User: How does an antibody grip a site that mixes exposed charges, which need polar partners, with small hydrophobic patches, which need cover? The target is an RNA-binding protein from Eubacteriales, and the binder is an antibody Fv.

Target sequence: MVIYEQGGLVKSLSGHDKNEIFVILREEGEYLYLADGKTRTSDKPKRKNKKHVQIIHVKKEELNQKLVQGLPVTDVEIKTFIRHFKREN

Starting design: VH: QVQLVQSGGEVKKPGASVKVSCKASGYDIDFFALSWVRQAPGQGLEWMGWILGDLRKTNYEQKFQGRVTMTTDTSTGTAYMELRSLTSDDTAVYYCARFNFAGNSTNYGGLATVWGQGTTVTVSS VL: DIQLTQSPDSLAVSLGERATINCKSSQSLFNSKLKLNGLAWYQQKPGQPPKLLIYWASNRYSGVPDRFSGSGSGTDFTLTISSLQAEDVAVYYCQQLLSSHVTFGGGTKVDIK

This is the structural model for those sequences.
């Protein structure tokens, strides 16, 4: 069973955003709300079906804690996490 | 810059209805719950309900069930709260507020990090 | 429904002195999944909408001065203003975070003595 945690990462498998990496803001049923801190911000997320993404088994604990507590996260935090992941992988 | 800008004040007679608007800028109004909270003169905060547009889900306080309707218009980024069958007890300032629910569940409460400026509704005969 | 009772209804405190506001819940606000107590505090200055001060009982929201602190657990919670300033004249409200059926305390008005 795949677990989609707030503050974790996914890669898009299809569409115009194929291969782009996103932070998970929240999960609702079959859907995820995603942000990259660029064109899809934490305030204007992208909604994607789970079947169109691949889970990346990393999570930023600081983002997770903010999101589970109902706090806003910043686009800089999101961009920084994605950038660091890309540099190390 | 996330903002909520509300419609102007209104004066109504008993028995009428009022529809207050709340224009969201800087965020997608459908992805976050929006609460309506009112405050009668000299009184505390009274929660009326919230709407979560992407799930087409509302939750109204029992006192307002049957009298209130909350909607969103995604194309304009605007939320509406309509209160029907007004009495003088409905005289209040009406606020909209963006609620960020804890966790992935609408079963938990949320934090109101952004508020509209308030709309004064006066109900007098 | 979770009822919140604030005390006192109002208080007057000399400039620079400590103000203490209490909020009591009809049931425990402990969230066992998060291991945190689900209480928030808001400040409402005259003619303004409320503003978030404290979340999850003891955490200051961004931009809130260090003189504001929250404490407590279970059913009993306290907001403390360690050195009251003129701009702290406001009504303070607690809010529970356990249920999406939102409830607020009745408010505590703080004035300068």
């Amino acid at each position: 069973m795949v677990i989609y945690e707030q503050g974790g990462l996914v890669k898009s498998l299809s569409g115009h955003d194929k291969n782009e990496i996103f932070v998970i803001l929240r999960e609702e049923g079959e859907y995820l709300y995603l942000a990259d801190g660029k064109t899809r911000t934490s305030d204007k997320p992208k909604r994607k079906n789970k079947k169109h993404v691949q889970i990346i088994h990393v999570k930023k604990e600081e983002l997770n804690q903010k999101l589970v507590q109902g706090l806003p996260v910043t686009d800089v935090e999101i961009k920084t996490f994605i950038r660091h992941f890309k540099r190390e992988n | 810059q996330v903002q909520l800008v509300q419609s102007g004040g209104e004066v109504k007679k008993p028995g009428a209805s009022v529809k207050v608007s709340c224009k969201a800028s800087g965020y997608d109004i459908d992805f976050f719950a929006l609460s309506w909270v009112r405050q009668a003169p000299g009184q505390g905060l009274e929660w009326m309900g919230w709407i979560l547009g992407d799930l087409r889900k509302t939750n109204y306080e029992q006192k307002f069930q049957g009298r209130v309707t909350m909607t969103t218009d995604t194309s304009t980024g605007t939320a509406y709260m309509e209160l029907r069958s007004l009495t003088s007890d409905d005289t209040a300032v009406y606020y909209c507020a963006r609620f960020n629910f804890a966790g992935n569940s609408t079963n938990y409460g949320g934090l109101a990090t952004v508020w509209g400026q308030g709309t004064t509704v006066t109900v007098s005969s | 429904d979770i009822q919140l009772t604030q005390s006192p209804d109002s208080l007057a405190v000399s400039l620079g002195e400590r103000a203490t506001i209490n909020c009591k819940s009809s049931q425990s606000l402990f969230n066992s999944k998060l291991k945190l107590n689900g209480l928030a505090w808001y400040q409402q200055k005259p003619g303004q909408p409320p503003k978030l001060l404290i979340y999850w009982a003891s955490n200051r929201y961004s931009g809130v001065p260090d003189r504001f602190s929250g404490s407590g657990s279970g059913t009993d919670f306290t907001l403390t203003i360690s050195s009251l300033q003129a701009e702290d004249v406001a009504v303070y409200y607690c809010q529970q975070l356990l249920s999406s059926h939102v409830t607020f305390g009745g408010g505590t008005k703080v004035d300068i003595k």

Expert: The starting heavy chain (HC) meets the charged region around target Asp43 and the strand residues Glu27, Glu28, Tyr33 and Arg47. The light chain (LC) covers target Val68, Gln69 and Leu71. All structures here are modelled, so every effect on binding is a prediction, not a measurement.

Binder residues carry HC or LC, and unprefixed residues are the target's. Numbering runs sequentially along each chain.

User: As a first step, is HC Asp54Val/Gly103Pro neutral for binding?

Expert: Yes, it is predicted to be about neutral, and the start remains the working design. HC Val54 trades a hydrogen bond to Tyr33 for packing against Arg47. HC Pro103 loses the backbone hydrogen bond with Val68, while HC Asn100 gains one to the backbone of Gly70. The gains and losses may cancel.

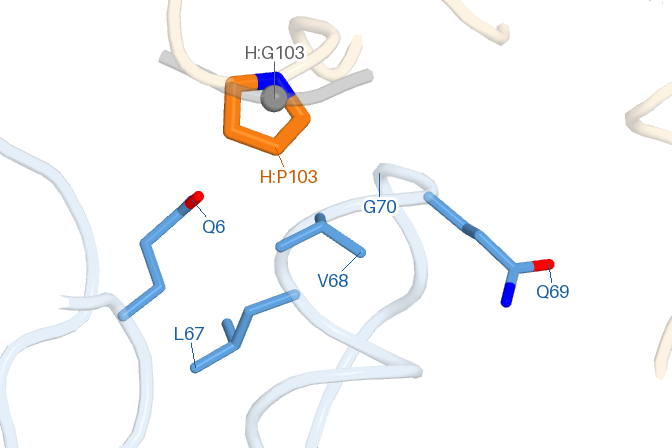
HC Gly103Pro near Gln6 and Val68, with the old side chain gray, the new one orange and target residues blue. In every panel, a dashed line is a polar contact in that particular model; the text goes by what most predictions agree on, which may be fewer bonds.

User: Assume HC Phe31Ala/Asn100Arg/Gly103Arg is introduced. Is binding predicted to drop?

Expert: No, it is predicted to rise, and this becomes the working design. HC Ala31 gives up Arg47 but still touches Tyr33 and Pro45, and its backbone now hydrogen-bonds to Arg26. HC Arg100 keeps the Gly70 contact, reaches Pro72 and forms a salt bridge with Asp43. HC Arg103 loses the Val68 backbone bond. A second positive partner for Asp43, alongside HC Arg98, plausibly helps, though the credit cannot be divided here.

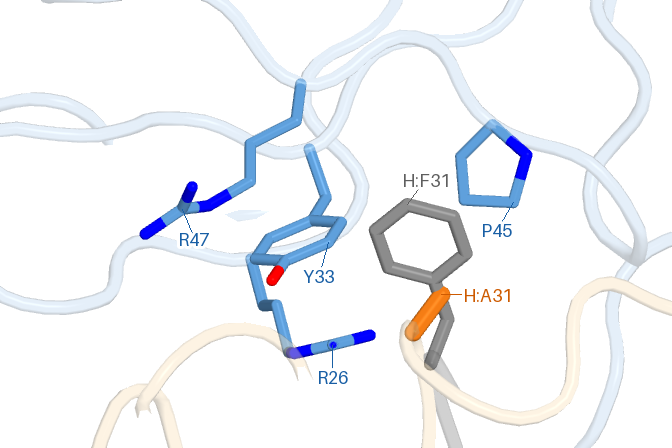
HC Phe31Ala with Arg26, Tyr33, Pro45 and Arg47.

User: If HC Gly26Leu/Ala31Trp/Asn104Glu were the only difference from the working design, would binding remain the same?

Expert: No, predicted binding would fall sharply. The complex has no reliable model, so new contacts cannot explain why. Tryptophan may crowd the spot where HC Ala31 meets Tyr33 and Pro45, and HC Glu104 may repel Glu27, whose backbone the asparagine bonds to.

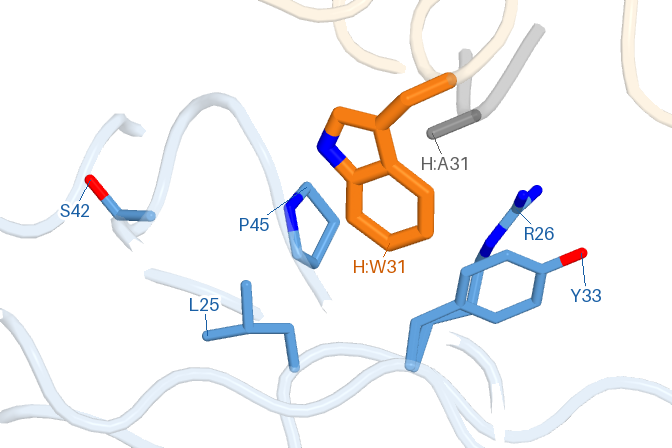
HC Ala31Trp with Arg26, Tyr33 and Pro45.

User: Is HC Ala31Tyr alone expected to increase affinity?

Expert: No; a large decrease is expected. This CDR-H1 position keeps its Arg26 backbone bond and its contacts with Tyr33 and Pro45. Elsewhere, HC Asp54 leaves Arg47 and HC Arg103 gains the Val68 backbone bond. These shifts hardly explain so large a loss, but the ring may be too bulky to sit comfortably.

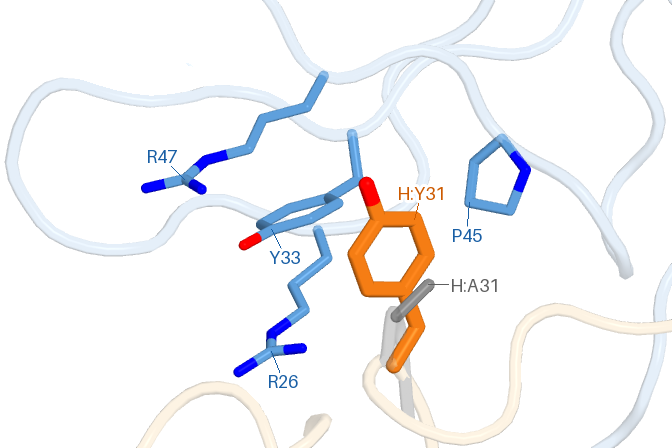
HC Ala31Tyr with Arg26, Tyr33, Pro45 and Arg47.

User: Is HC Arg103Asn with LC Leu36Phe a neutral step?

Expert: No, it is predicted to be detrimental. HC Asn103 makes a backbone bond with Val68, which the arginine only grazes, and LC Phe36 rests against Gln69 as the leucine does. HC Asp54 loses its Arg47 contact, but nothing clearly assigns the decline to either substitution.

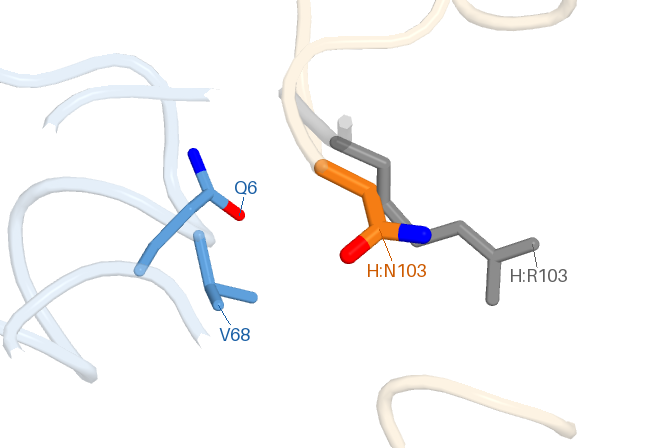
HC Arg103Asn beside Gln6 and Val68.

User: Suppose LC Tyr55Pro is introduced. Is binding predicted to drop?

Expert: No, it is predicted to rise, and the proline joins the working design. This framework position touches Leu71 with either side chain. The gains lie elsewhere: LC Asn59 hydrogen-bonds to Gln69, and HC Arg103 makes the backbone bond with Val68. The smaller, more rigid residue may let neighbouring loops settle against the target's helix.

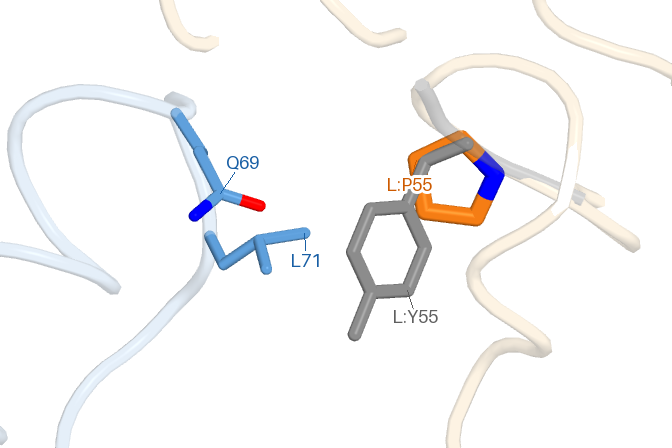
LC Tyr55Pro beside Gln69 and Leu71.

User: With HC Gly26Ser/Arg98Trp as the only difference, would binding stay the same?

Expert: No, it would decrease greatly in the predictions. HC Ser26, like the glycine, only skims Asp43 and Lys44. HC Trp98 loses the Asp43 salt bridge and finds no lasting partner, and HC Phe32 also leaves Asp43. HC Asp54 loses packing against Tyr33, although it and HC Asn104 gain polar contacts with Arg26. Stripping partners from Asp43 is the likeliest cause.

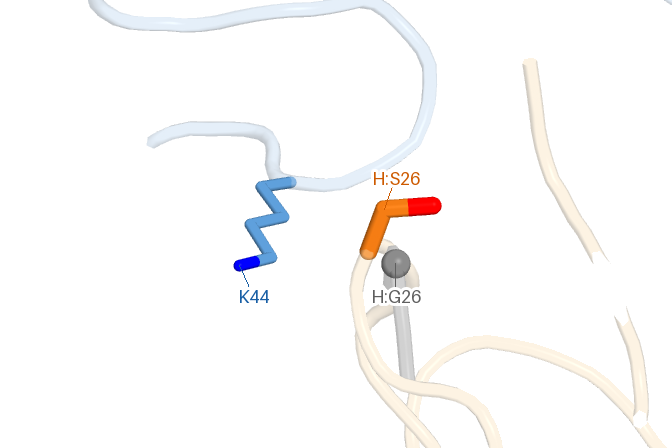
HC Gly26Ser near Lys44.

User: Is HC Ala31Tyr expected to increase affinity now that LC Pro55 is present?

Expert: No; a large decrease is again expected. The tyrosine still lies against Tyr33 and Pro45, and this time the Arg26 backbone bond disappears. Because the earlier loss occurs with that bond intact, bulk is the more consistent explanation.

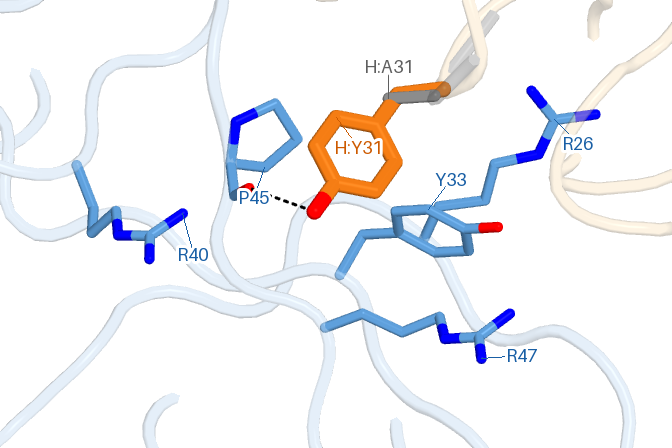
HC Ala31Tyr with Arg26, Tyr33, Arg40, Pro45 and Arg47.

User: Is HC Tyr27Asn/Phe32Lys with LC Tyr61Ile neutral?

Expert: No, it is predicted to be highly detrimental, and the binder's placement becomes uncertain. In the working design, HC Tyr27 and HC Phe32 flank Asp43, while LC Tyr61 covers Leu71 and Pro72. Removing these rings may loosen both regions at once, though their shares are unknown.

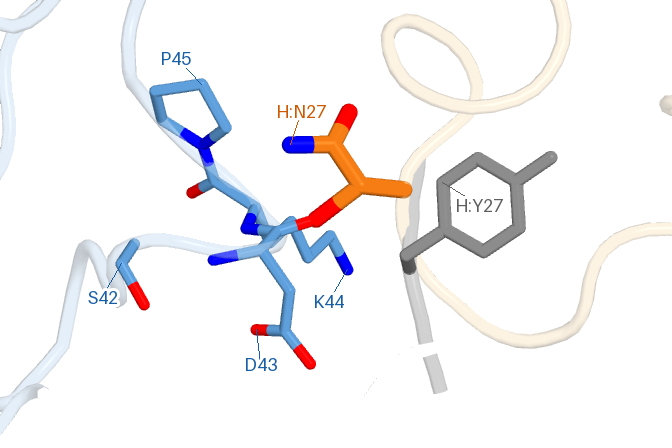
HC Tyr27Asn with Ser42, Asp43, Lys44 and Pro45.

User: Assume the next step is HC Asp54Ala. Is binding predicted to drop?

Expert: Yes, it is predicted to drop steeply. HC Asp54, in CDR-H2, hydrogen-bonds to Tyr33 and lies against both Tyr33 and Arg47, whereas alanine scarcely reaches Tyr33. Valine is tolerated in the first step, alongside another substitution, and contacts Arg47. The cost may therefore reflect lost packing as well as the lost bond.

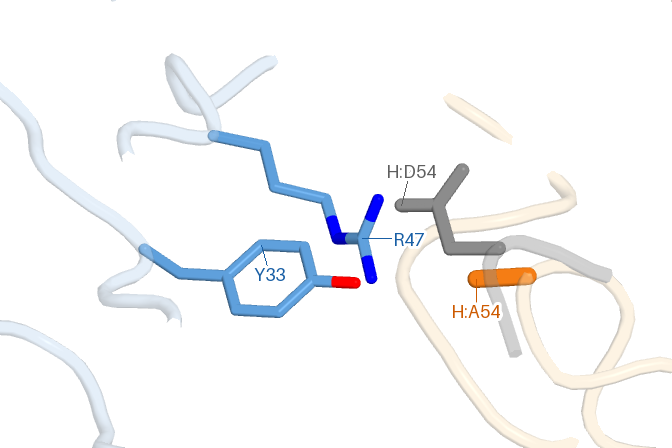
HC Asp54Ala beside Tyr33 and Arg47.

User: If only HC Tyr27Ser/Arg103Leu/Asn104Ile were introduced, would binding hold level?

Expert: No, modelled binding would decrease. HC Ser27 hardly reaches Asp43, and HC Leu103 loses the Val68 backbone bond. HC Ile104 has no side-chain amide, and the hydrogen bonds to Gln6 and the Glu27 backbone vanish. Hydrophobic residues seem a poor match for this polar edge, although any of these losses could contribute.

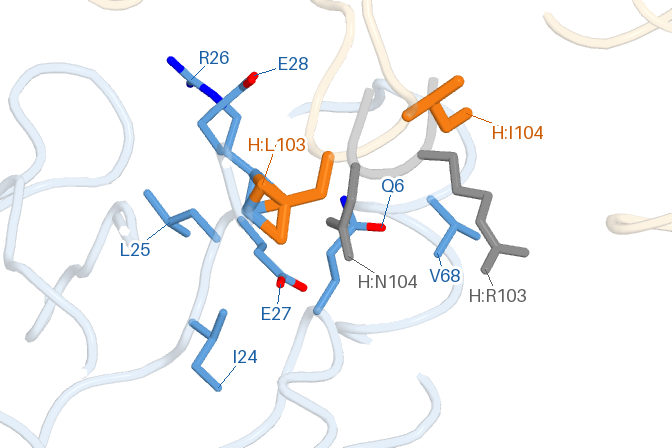
HC Arg103Leu/Asn104Ile with Gln6, Arg26, Glu27 and Val68.

User: Is HC Gly26Ser/Ala31Pro/Arg100Tyr expected to raise affinity?

Expert: No; a decrease is expected. HC Ser26 stays peripheral, and HC Pro31 preserves the alanine's contacts. HC Tyr100 spreads over Gly70, Leu71 and Pro72 but cannot form the Asp43 salt bridge. HC Phe32 gains contact with Pro45, while HC Arg103 loses its Val68 bond. Extra packing apparently does not repay the polar losses.

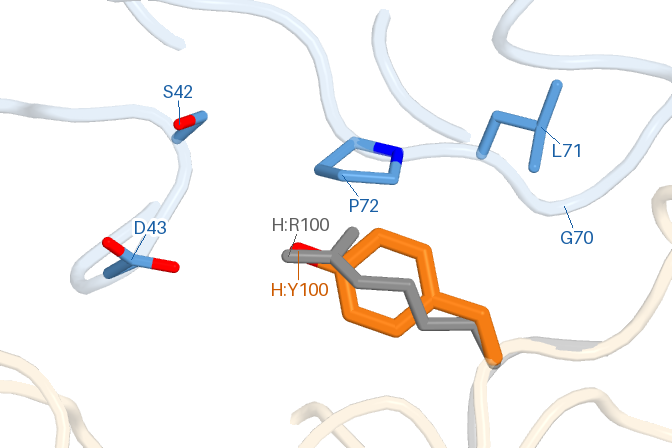
HC Arg100Tyr with Asp43, Gly70, Leu71 and Pro72.

User: Is HC Leu52Phe with LC Asn31Asp neutral as far as binding goes?

Expert: No, it is predicted to be beneficial, and both enter the working design. HC Phe52 brushes Arg26 and Tyr33, where the leucine has no stable contact. LC position 31 has no steady partner on the target before or after. These contacts do not explain the gain; loop support or longer-range electrostatics are possibilities.

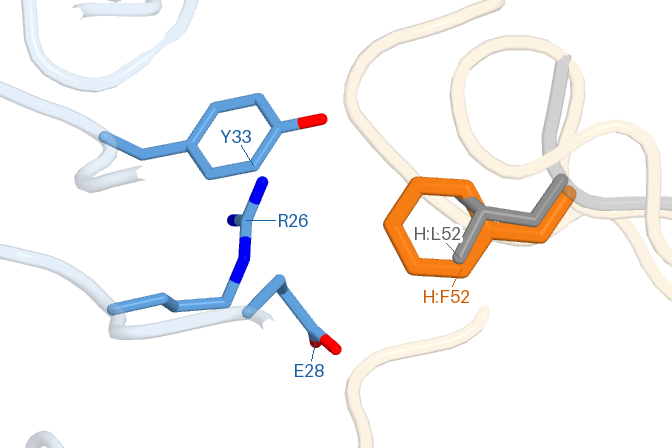
HC Leu52Phe near Arg26, Glu28 and Tyr33.

User: Suppose HC Tyr27Gln/Asn104Lys/Leu111Gln is introduced. Is binding predicted to fall?

Expert: Yes, a large fall is predicted, with no trustworthy arrangement of the complex. The step removes the ring beside Asp43, the asparagine bonded to the Glu27 backbone and a leucine at the fringe of Gln69, Gly70 and Leu71. Lysine might seem suited to nearby Glu27, but it cannot copy a short amide's hydrogen-bond geometry. Its own effect is not isolated.

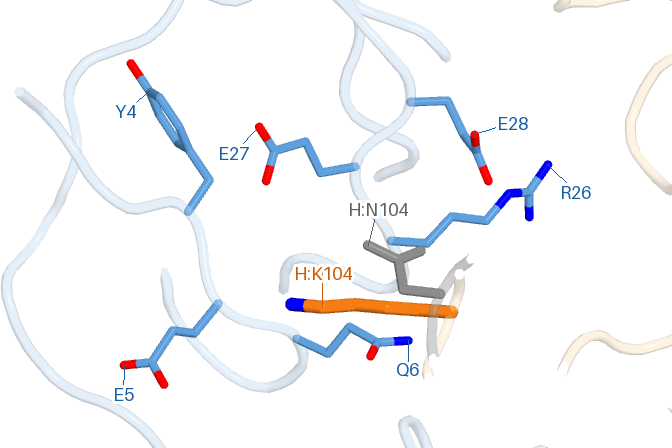
HC Asn104Lys with Gln6, Arg26, Glu27 and Glu28.

User: If HC Ala31Phe and LC Asp31Ser were the only differences, would binding be unchanged?

Expert: No, computed binding would decrease greatly. HC Phe31 touches Tyr33 and Pro45 but lacks the Arg26 backbone bond, and HC Asn104 loses its packing against Gln6. LC Ser31, like the aspartate, makes no steady contact. The tyrosine results point toward the ring as the problem, though the LC substitution may contribute.

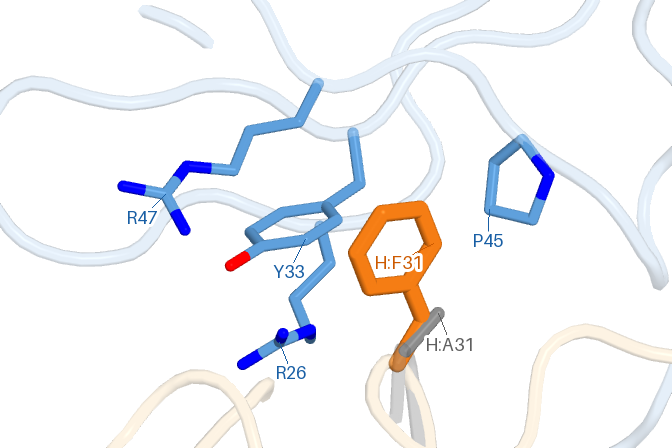
HC Ala31Phe with Arg26, Tyr33, Pro45 and Arg47.

User: Is HC Tyr27Glu/Phe52Gln/Arg103Ala expected to increase affinity?

Expert: No; a large decrease is expected. HC Glu27 still contacts Asp43, which probably brings like charges together. HC Gln52 grazes Arg26 but no longer Tyr33, and HC Ala103 retains the Val68 backbone bond. HC Asn104 also loses packing with Gln6, as does LC Leu34 with Val68. Repulsion is a plausible cause, but not the only one.

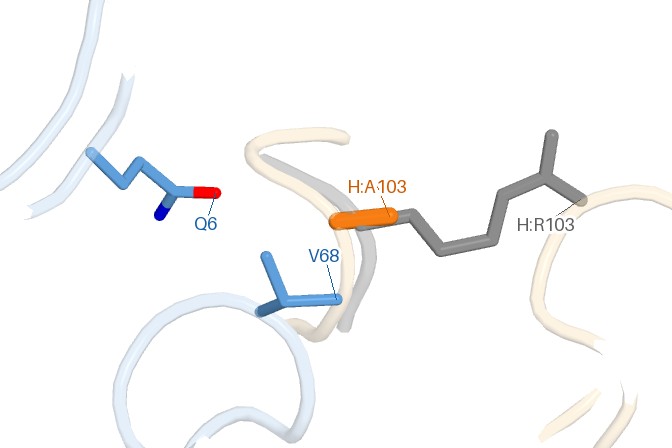
HC Arg103Ala beside Gln6 and Val68.

User: Is LC Leu34Gln/Tyr61Asp a neutral change?

Expert: No, it is predicted to be strongly detrimental. LC Gln34 still meets Val68, though with a more polar side chain. LC Asp61, in CDR-L2, loses the tyrosine's contacts with Leu71 and Pro72. Both substitutions withdraw hydrophobic cover from a nonpolar patch, which probably accounts for the loss.

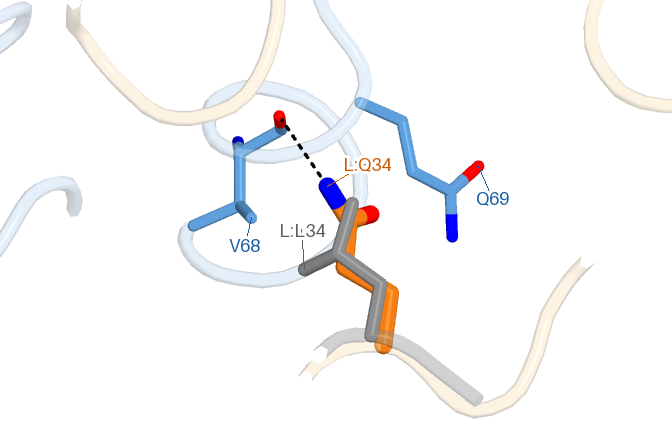
LC Leu34Gln beside Val68 and Gln69.

User: Which design is best overall?

Expert: The working design carrying HC Phe31Ala/Leu52Phe/Asn100Arg/Gly103Arg and LC Asn31Asp/Tyr55Pro. It is predicted to bind far better than the start, and its interface is modelled with confidence.

Final design: VH: QVQLVQSGGEVKKPGASVKVSCKASGYDIDAFALSWVRQAPGQGLEWMGWIFGDLRKTNYEQKFQGRVTMTTDTSTGTAYMELRSLTSDDTAVYYCARFRFARNSTNYGGLATVWGQGTTVTVSS VL: DIQLTQSPDSLAVSLGERATINCKSSQSLFDSKLKLNGLAWYQQKPGQPPKLLIPWASNRYSGVPDRFSGSGSGTDFTLTISSLQAEDVAVYYCQQLLSSHVTFGGGTKVDIK

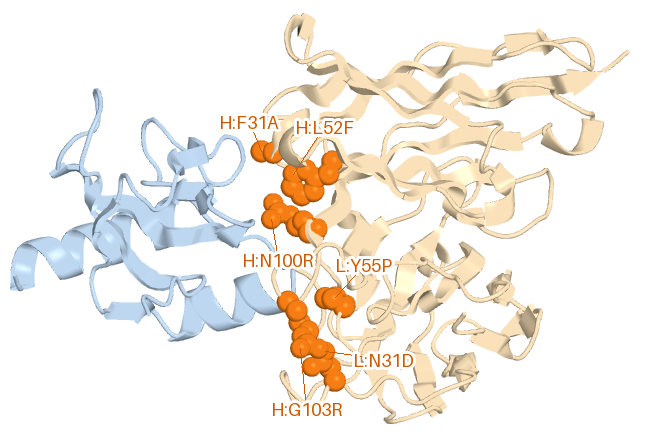
The whole final complex, with the target pale blue, the binder pale orange and side chains that differ from the start as orange spheres.

User: What does this target want from a binder?

Expert: The predictions favor surrounding Asp43 with positive charge from HC Arg98 and HC Arg100, rings at HC Tyr27 and HC Phe32, and a backbone bond from HC Asp28. Near Tyr33, single substitutions support a small residue at HC position 31 and aspartate over alanine at HC position 54. HC Asn104 offers a compact amide to the Glu27 backbone, while HC position 103 holds Val68 through its main chain.

Across Val68 to Pro72, the predictions favor hydrophobic cover from LC Leu34, LC Leu36 and LC Tyr61, proline over tyrosine at LC position 55, and hydrogen bonds to Gln69 from LC Trp56 and LC Asn59.

The clearest things to avoid are an aromatic ring at HC position 31 and trimming HC Asp54 to alanine. Combined substitutions also argue, less directly, against removing the partners of Asp43, placing an acid beside it, replacing HC Asn104 or making the LC hydrophobic patch polar.